The starting design is a nanobody of 115 residues modelled against thioredoxin, a small redox protein. All structures and binding outcomes described here come from computation, and none has been measured.

Target sequence: MGATKQTTDATFEQDVLKNDKPVLVDFWAPWCGPCKAVAPILDEIAQQYDGIEVIKLNTDENPMTSAKYGITGIPTLNVYVNGEVVKTLVGALPKPKLVRELQDYLA

Starting nanobody: EVQLVESGGGLVQAGESLRLSCAASGSSFDFFLVGWYRQPPGKQREGVAAITSRGTAGYAESVKGRFAISKANAKNTVYLQMNSLRPEDTAVYYCKVLQDGRGYWGQGTQVTVSS

The two are predicted to dock like this:
Amino acid sequence: MGATKQTTDATFEQDVLKNDKPVLVDFWAPWCGPCKAVAPILDEIAQQYDGIEVIKLNTDENPMTSAKYGITGIPTLNVYVNGEVVKTLVGALPKPKLVRELQDYLA
Amino acid sequence: EVQLVESGGGLVQAGESLRLSCAASGSSFDFFLVGWYRQPPGKQREGVAAITSRGTAGYAESVKGRFAISKANAKNTVYLQMNSLRPEDTAVYYCKVLQDGRGYWGQGTQVTVSS
Repeated sequence: MGATKQTTDATFEQDVLKNDKPVLVDFWAPWCGPCKAVAPILDEIAQQYDGIEVIKLNTDENPMTSAKYGITGIPTLNVYVNGEVVKTLVGALPKPKLVRELQDYLA
Repeated sequence: EVQLVESGGGLVQAGESLRLSCAASGSSFDFFLVGWYRQPPGKQREGVAAITSRGTAGYAESVKGRFAISKANAKNTVYLQMNSLRPEDTAVYYCKVLQDGRGYWGQGTQVTVSS
């Protein structure tokens, strides 16, 4: 989990919605194999790009945020800008595709 | 298609309890998430409680310790036990089920708490 942070139902507003930078939120769970496969890719993105924060939310422990944003499966990656979802990616994607999908927010 | 029916609302005095039910019909109760939401008069709908498929419950801070969400899978029903009710809990309460990329809402049930 290198440079990524974690958030909870209690801290989500401050960590994500009130963040001045774009935030990539990784909705994951410990039992989710594909979530584990994408985790090192997200660590690399967090290390390589200062323009975005990467934050993880454990859906088994944080049902309120998961419900609010309509999470129906994991992994799900939401990009938040000024407190609003501007992009949603579902499933574990290879790094080149993920960077391409996120390019508008990485600088 | 899944249909959801809320029940158990009504008029109560502050400090009393109500138990809301959300009964699902039309398909199996195999959900990713179920949530209770409320819309107070003149305000936006807000989340109150949610429960995951694994049974982990979460609550809005304003209701933590007073409300309890639970499920009875054999009855295709989710409950919201509301204790120590306050006038600010007055709202229309809705359940929402998230399953297979789709969200389903109930019609709502009115809860009114008088002082």

Residues are numbered sequentially along each chain, without an antibody numbering scheme. The nanobody sits across a short target helix and the loops on either side. In CDR1, F32 lies against target I71, T72 and I74, and L33 against P63 and S66 on the helix. In CDR2, A50, T52 and T56 gather around target P63, T56 hydrogen-bonds to the backbone of target D60, and R54 rests on target W31. Framework Y37 bonds to the backbone of target A67, while L98 in CDR3 covers target G70 and T72. This design is the first baseline, and each mutant is built on, and compared with, the best design so far.

We begin with Y59D, in CDR2, where the tyrosine only grazes target M64. Predicted binding is stronger, and the mutant becomes the baseline. The aspartate is just as marginal a neighbor of M64, so the contacts do not explain the gain.

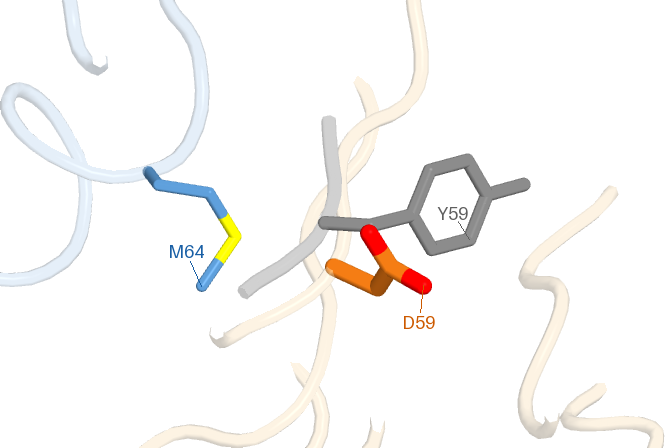
Y59D is shown beside target M64, with the old side chain in gray, the new one in orange and target residues in blue. These views use one predicted model apiece and draw its polar contacts as dashes; the text goes by what most predictions agree on, which may be fewer bonds.

L98N changes the CDR3 leucine that lies over target G70 and T72. This replacement is expected to enhance affinity and is carried forward. The asparagine rests on T72 alone, but hydrogen bonds appear elsewhere: binder T52 reaches the backbone of target D60, and binder G101 pairs backbone to backbone with target T72. A polar side chain may suit this loop, with its exposed backbone groups, and let CDR3 settle against it.

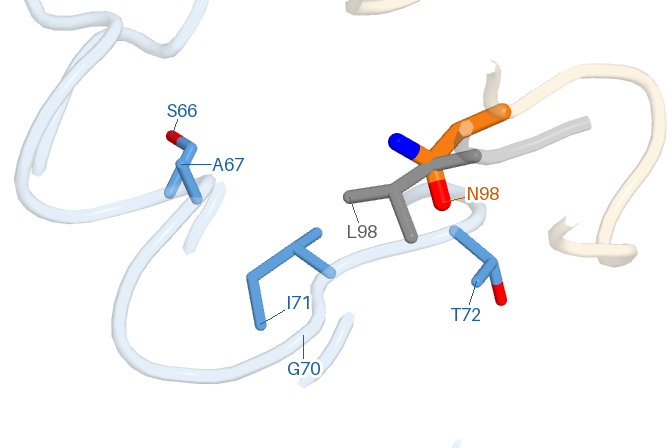
L98N is shown with target S66, A67, G70, I71 and T72.

G101V puts a side chain on that CDR3 glycine, whose backbone bonds to target T72. The mutant is predicted to bind far more weakly and is set aside. It has no reliable docked position, so there are no new contacts to read. One possibility is that valine, which branches right next to the backbone, disfavors the local shape needed for pairing with T72.

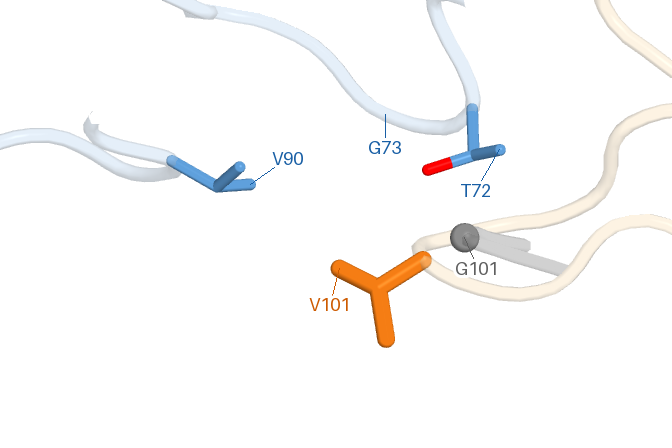
G101V is shown with target T72, G73 and V90.

In A50R, the residue replaced is a CDR2 alanine that sits against target P63. Predicted binding is much weaker, so the alanine stays. Again the model cannot place the nanobody with confidence. A long, charged arginine probably cannot be accommodated where a methyl group meets the helix.

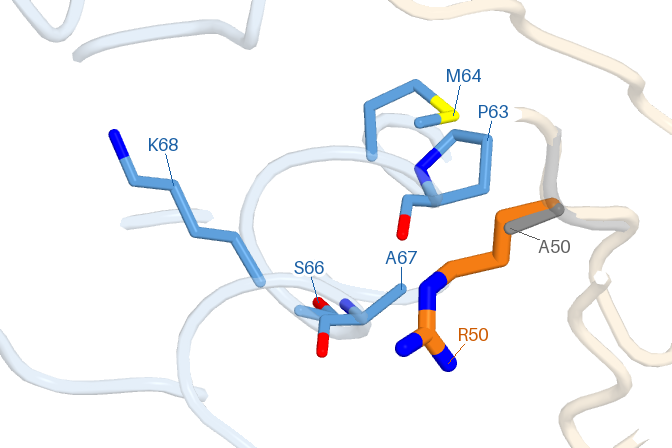
The A50R mutant is laid onto the earlier design's pose, with target P63, M64, S66, A67 and K68.

T56E alters a CDR2 threonine that, in the current baseline, bonds to the backbone of target D60 and leans on E61. Expected affinity is about the same, and the baseline does not move. The glutamate lies against target E61 and P63 without the hydrogen bond. That bond seems dispensable, or else the added contact makes up for it.

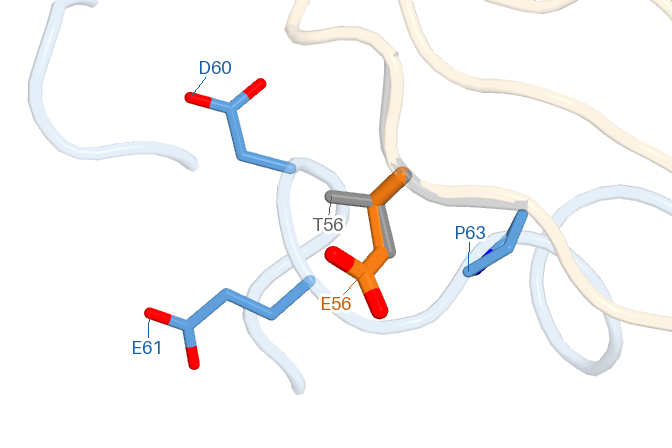
T56E is shown with target D60, E61 and P63.

T52K+S53Y changes adjacent CDR2 residues. T52 bonds to the backbone of target D60 and contacts D60 and P63, whereas S53 only brushes D60. The pair is expected to reduce affinity sharply and is dropped. No dependable arrangement of the complex emerges. Both new side chains are much larger and could crowd the D60 loop, but this mutant cannot tell us which is responsible.

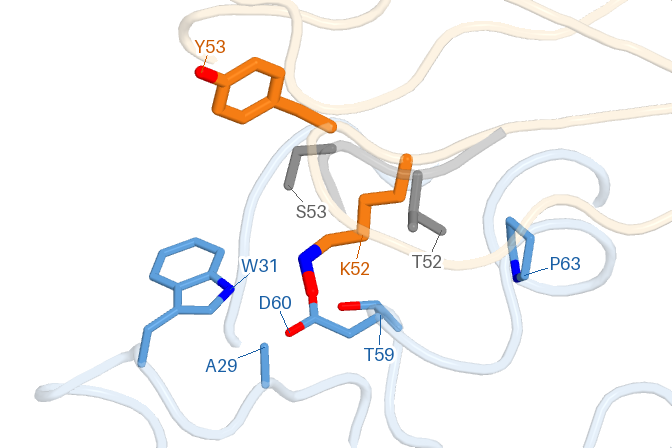
T52K+S53Y is shown with target A29, W31, T59, D60 and P63.

F32L concerns the CDR1 phenylalanine, now nestled among target W31, T59, I71, T72 and I74. The mutant is predicted to bind more tightly and takes over as the baseline. Leucine gives up T59, keeps the other partners and adds target G73. Meanwhile, binder N98 comes to rest on target I71 and hydrogen-bonds to its backbone. A smaller, more flexible hydrophobic side chain plausibly fills this patch while letting the neighboring CDR3 draw closer.

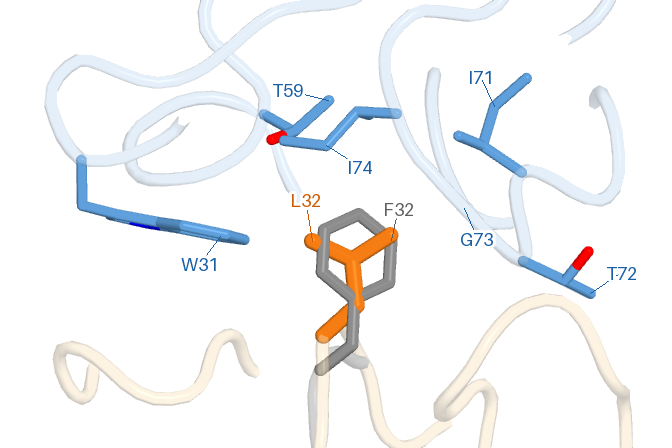
F32L is shown with target W31, T59, I71, T72, G73 and I74.

V34A+T52S trims a residue in CDR1 and another in CDR2. V34 has no consistent contact with the target, while T52 bonds to the backbone of target D60 and touches D60 and P63. Together they make predicted binding stronger, and both are kept. A34 remains away from the target, and S52 retains the bond and contact with D60 but leaves P63. Binder L33 shifts from target A67 to I71, and binder A50 picks up target M64. This suggests a small reseating of the nanobody, for which neither replacement can be credited alone.

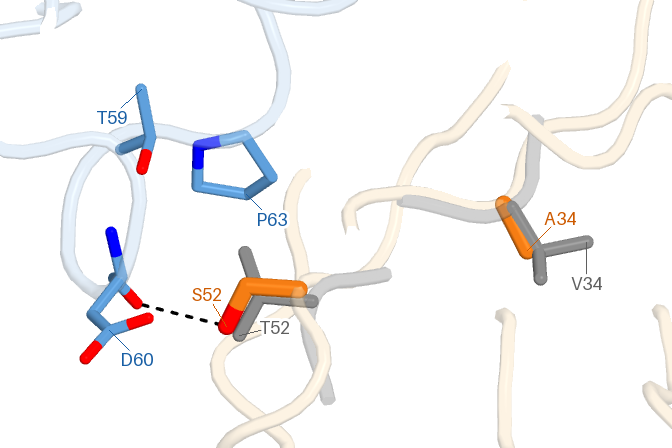
V34A+T52S is shown with target T59, D60 and P63.

L32F+R102T restores the CDR1 phenylalanine and changes a CDR3 arginine. L32 touches target W31 and the stretch from I71 to I74, and R102 just skims T72. Predicted binding is far weaker, and neither replacement is adopted. F32 regains target T59 and loses G73, while T102 is as peripheral as the arginine was. Binder L33 and N98 both lose their packing on target I71, and binder L33 and Y37 engage target A67. The earlier comparison at position 32 makes the ring a likely contributor, though R102T may share the cost.

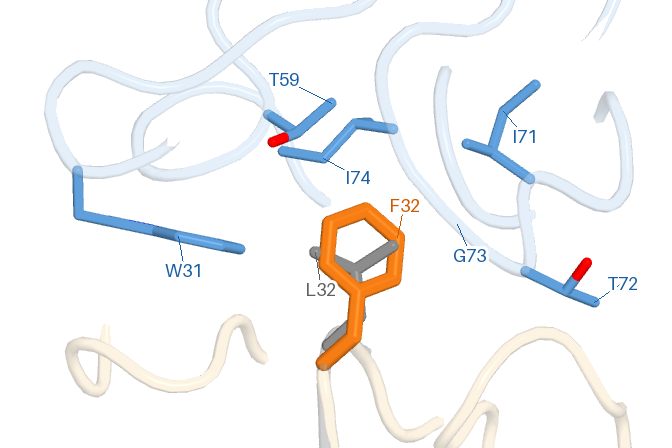
L32F is shown with target W31, T59, I71, T72, G73 and I74.

L32Y acts alone on the same leucine, in its seat between target W31 and the I71 to I74 loop. It is expected to reduce affinity greatly, so leucine remains. The tyrosine hydrogen-bonds to the backbone of target T72 and G73, and binder Y37 bonds to that of A67. However, position 32 loses target I71 and I74, binder L33 and N98 no longer pack on I71, and binder G101 loses its backbone pairing with T72. New hydrogen bonds apparently do not repay the loss of hydrophobic packing and backbone pairing.

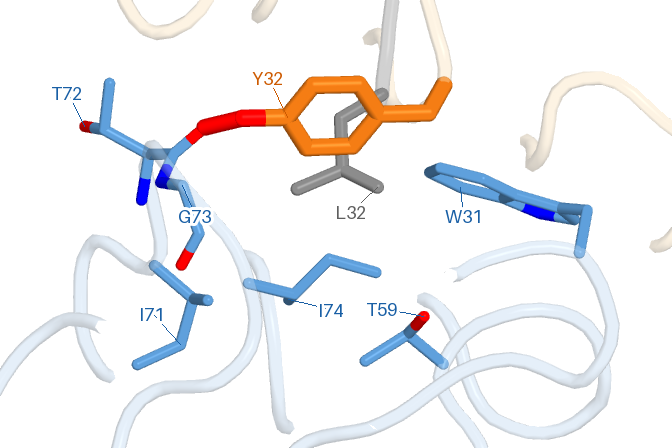
L32Y is shown with target W31, T59, I71, T72, G73 and I74.

S53A removes the hydroxyl from a CDR2 serine in glancing contact with target W31 and D60. Predicted binding is essentially unchanged, and the baseline keeps its serine. The alanine makes no lasting contact with the target, which suggests that the hydroxyl contributes little.

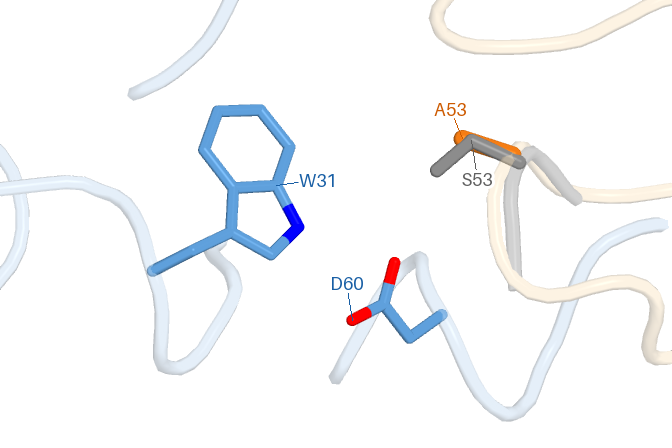
S53A is shown with target W31 and D60.

A50E returns to the CDR2 alanine, which now touches target P63 and M64. This mutant is predicted to bind much more weakly and is not retained. The glutamate keeps both partners and extends to target A67, and binder S53 gains a hydrogen bond to target D60. Yet binder L33 slides from target I71 to A67, and binder N98 also stops packing on I71. With arginine and glutamate both costly, the likely trouble is bulk or charge of either sign against a largely nonpolar helix face.

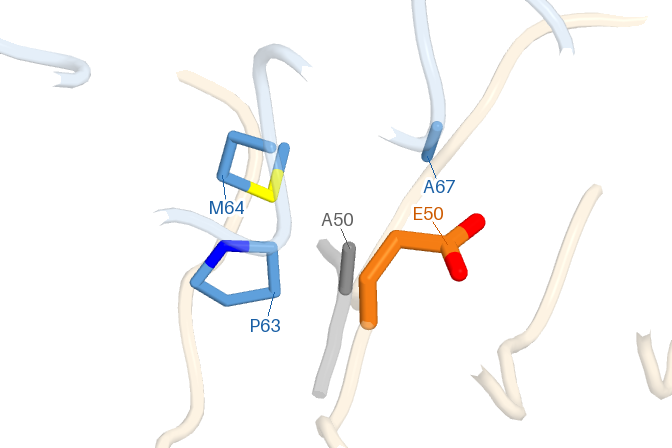
A50E is shown with target P63, M64 and A67.

G101L revisits the CDR3 glycine that holds target T72 through its backbone. Expected affinity stays about level, so the glycine is retained. Leucine preserves the hydrogen bonds to T72 and adds contact with target G73. The position therefore has room for a side chain. Leucine branches farther from the backbone than valine does, which may explain their different outcomes, although they were tested on different baselines.

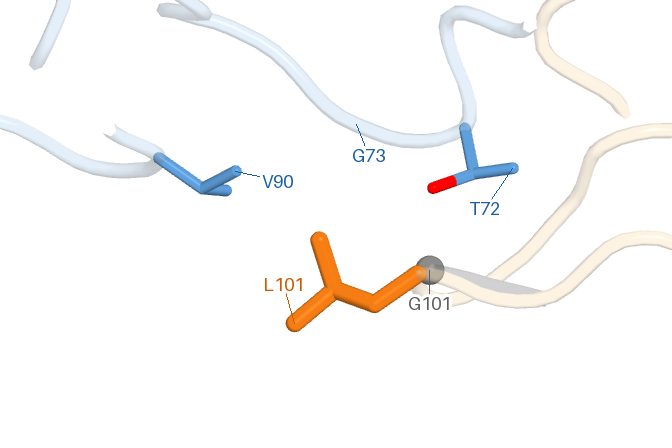
G101L is shown with target T72, G73 and V90.

S52K replaces the CDR2 serine that sits against target D60 and bonds to its backbone. Predicted binding is far weaker, and the mutant is discarded. The model finds no convincing way to dock it. Lysine is thus disruptive here even without S53Y. Although a positive charge might seem a good match for D60, the space probably admits only a short side chain.

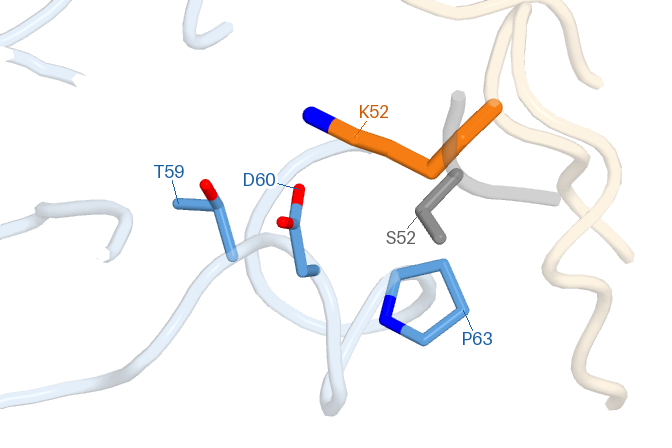
S52K is shown with target T59, D60 and P63.

L33W changes the CDR1 leucine that spans target P63, S66 and I71. A large reduction in affinity is expected, and the baseline stands. Tryptophan leaves P63, lies on target S66, A67 and G70, and bonds to the backbone of I71. Around it, binder L32 loses target T72, binder N98 loses its packing on I71, and binder G101 loses its backbone pairing with T72. The large ring seems to wedge its neighbors away from the target loop.

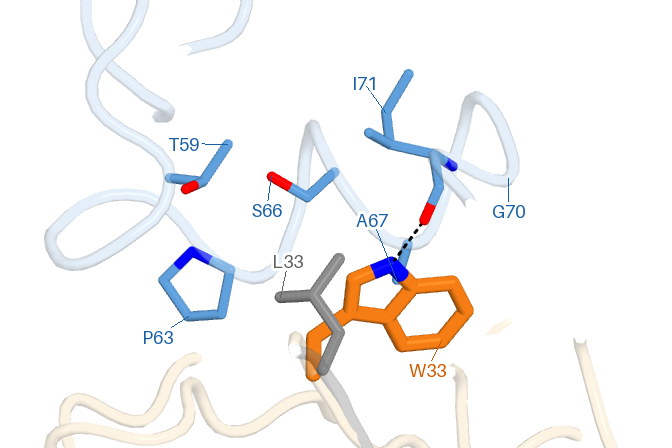
L33W is shown with target T59, P63, S66, A67, G70 and I71.

L33V substitutes valine for that same leucine on target P63, S66 and I71. The mutant is predicted to bind about as tightly as the baseline, which is left as it is. Valine keeps P63 and S66 and trades I71 for A67, with the surrounding contacts intact. A modest aliphatic side chain appears sufficient, even one that does not reach I71.

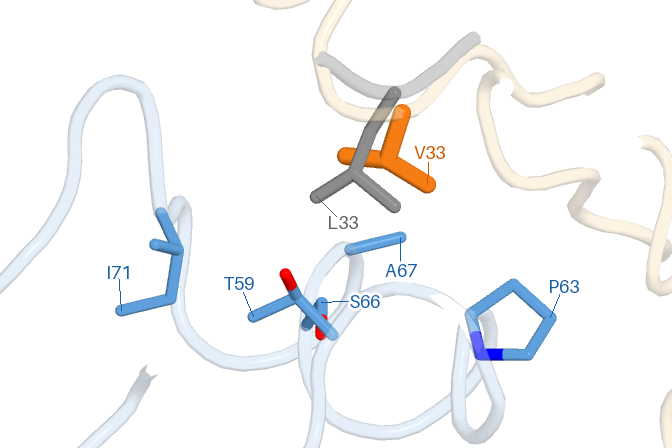
L33V is shown with target T59, P63, S66, A67 and I71.

S52E+T56I changes the CDR2 residues that bond to the backbone of target D60. S52 also rests on D60, while T56 now bonds to target E61 as well and lies against E61 and P63. Predicted binding is much weaker, so neither is carried forward. The docking is too uncertain to yield contacts. Glutamate may crowd and repel D60, and isoleucine has no hydroxyl for hydrogen bonding, but their effects cannot be separated.

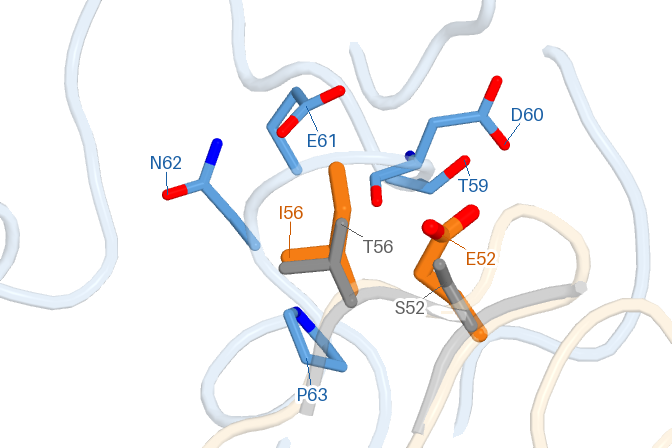
The S52E+T56I mutant is laid onto the earlier design's pose, with target T59, D60, E61, N62 and P63.

The best design overall is F32L+V34A+T52S+Y59D+L98N. It is predicted to bind far more tightly than the starting nanobody, and its interface is modelled with confidence.

Final nanobody: EVQLVESGGGLVQAGESLRLSCAASGSSFDFLLAGWYRQPPGKQREGVAAISSRGTAGDAESVKGRFAISKANAKNTVYLQMNSLRPEDTAVYYCKVNQDGRGYWGQGTQVTVSS

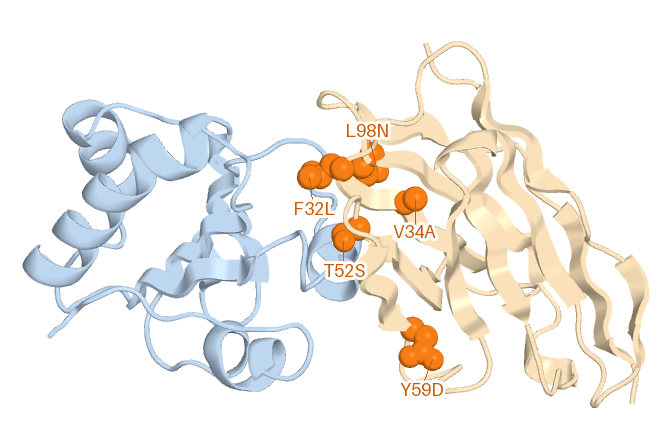
The whole final complex is shown with the target in pale blue, the binder in pale orange and the side chains that differ from the start as orange spheres.

The predictions favor a binder that fits closely against the target's I71 to I74 loop. They prefer leucine at binder position 32, between that loop and target W31, and asparagine at 98, where it can bond to the backbone of target I71. Binder position 101 pairs with the backbone of target T72 and accepts glycine or leucine. On the target helix, they favor leucine or valine at binder position 33 and a small alanine at 50.

At target D60, they favor a short hydroxyl-bearing residue at binder position 52, with the serine supported only in combination with A34. Binder R54 forms a salt bridge with D60 in the final model, though it was never varied. Binder position 56 tolerates threonine or glutamate, position 53 serine or alanine, and aspartate is preferred to tyrosine at 59 for reasons the contacts leave open.

The choices to avoid, by these predictions, are aromatic rings at binder positions 32 and 33, long charged side chains at 50 and 52, and valine at 101. Extra hydrogen bonds are not favored when they come at the cost of packing on target I71 or backbone pairing with target T72.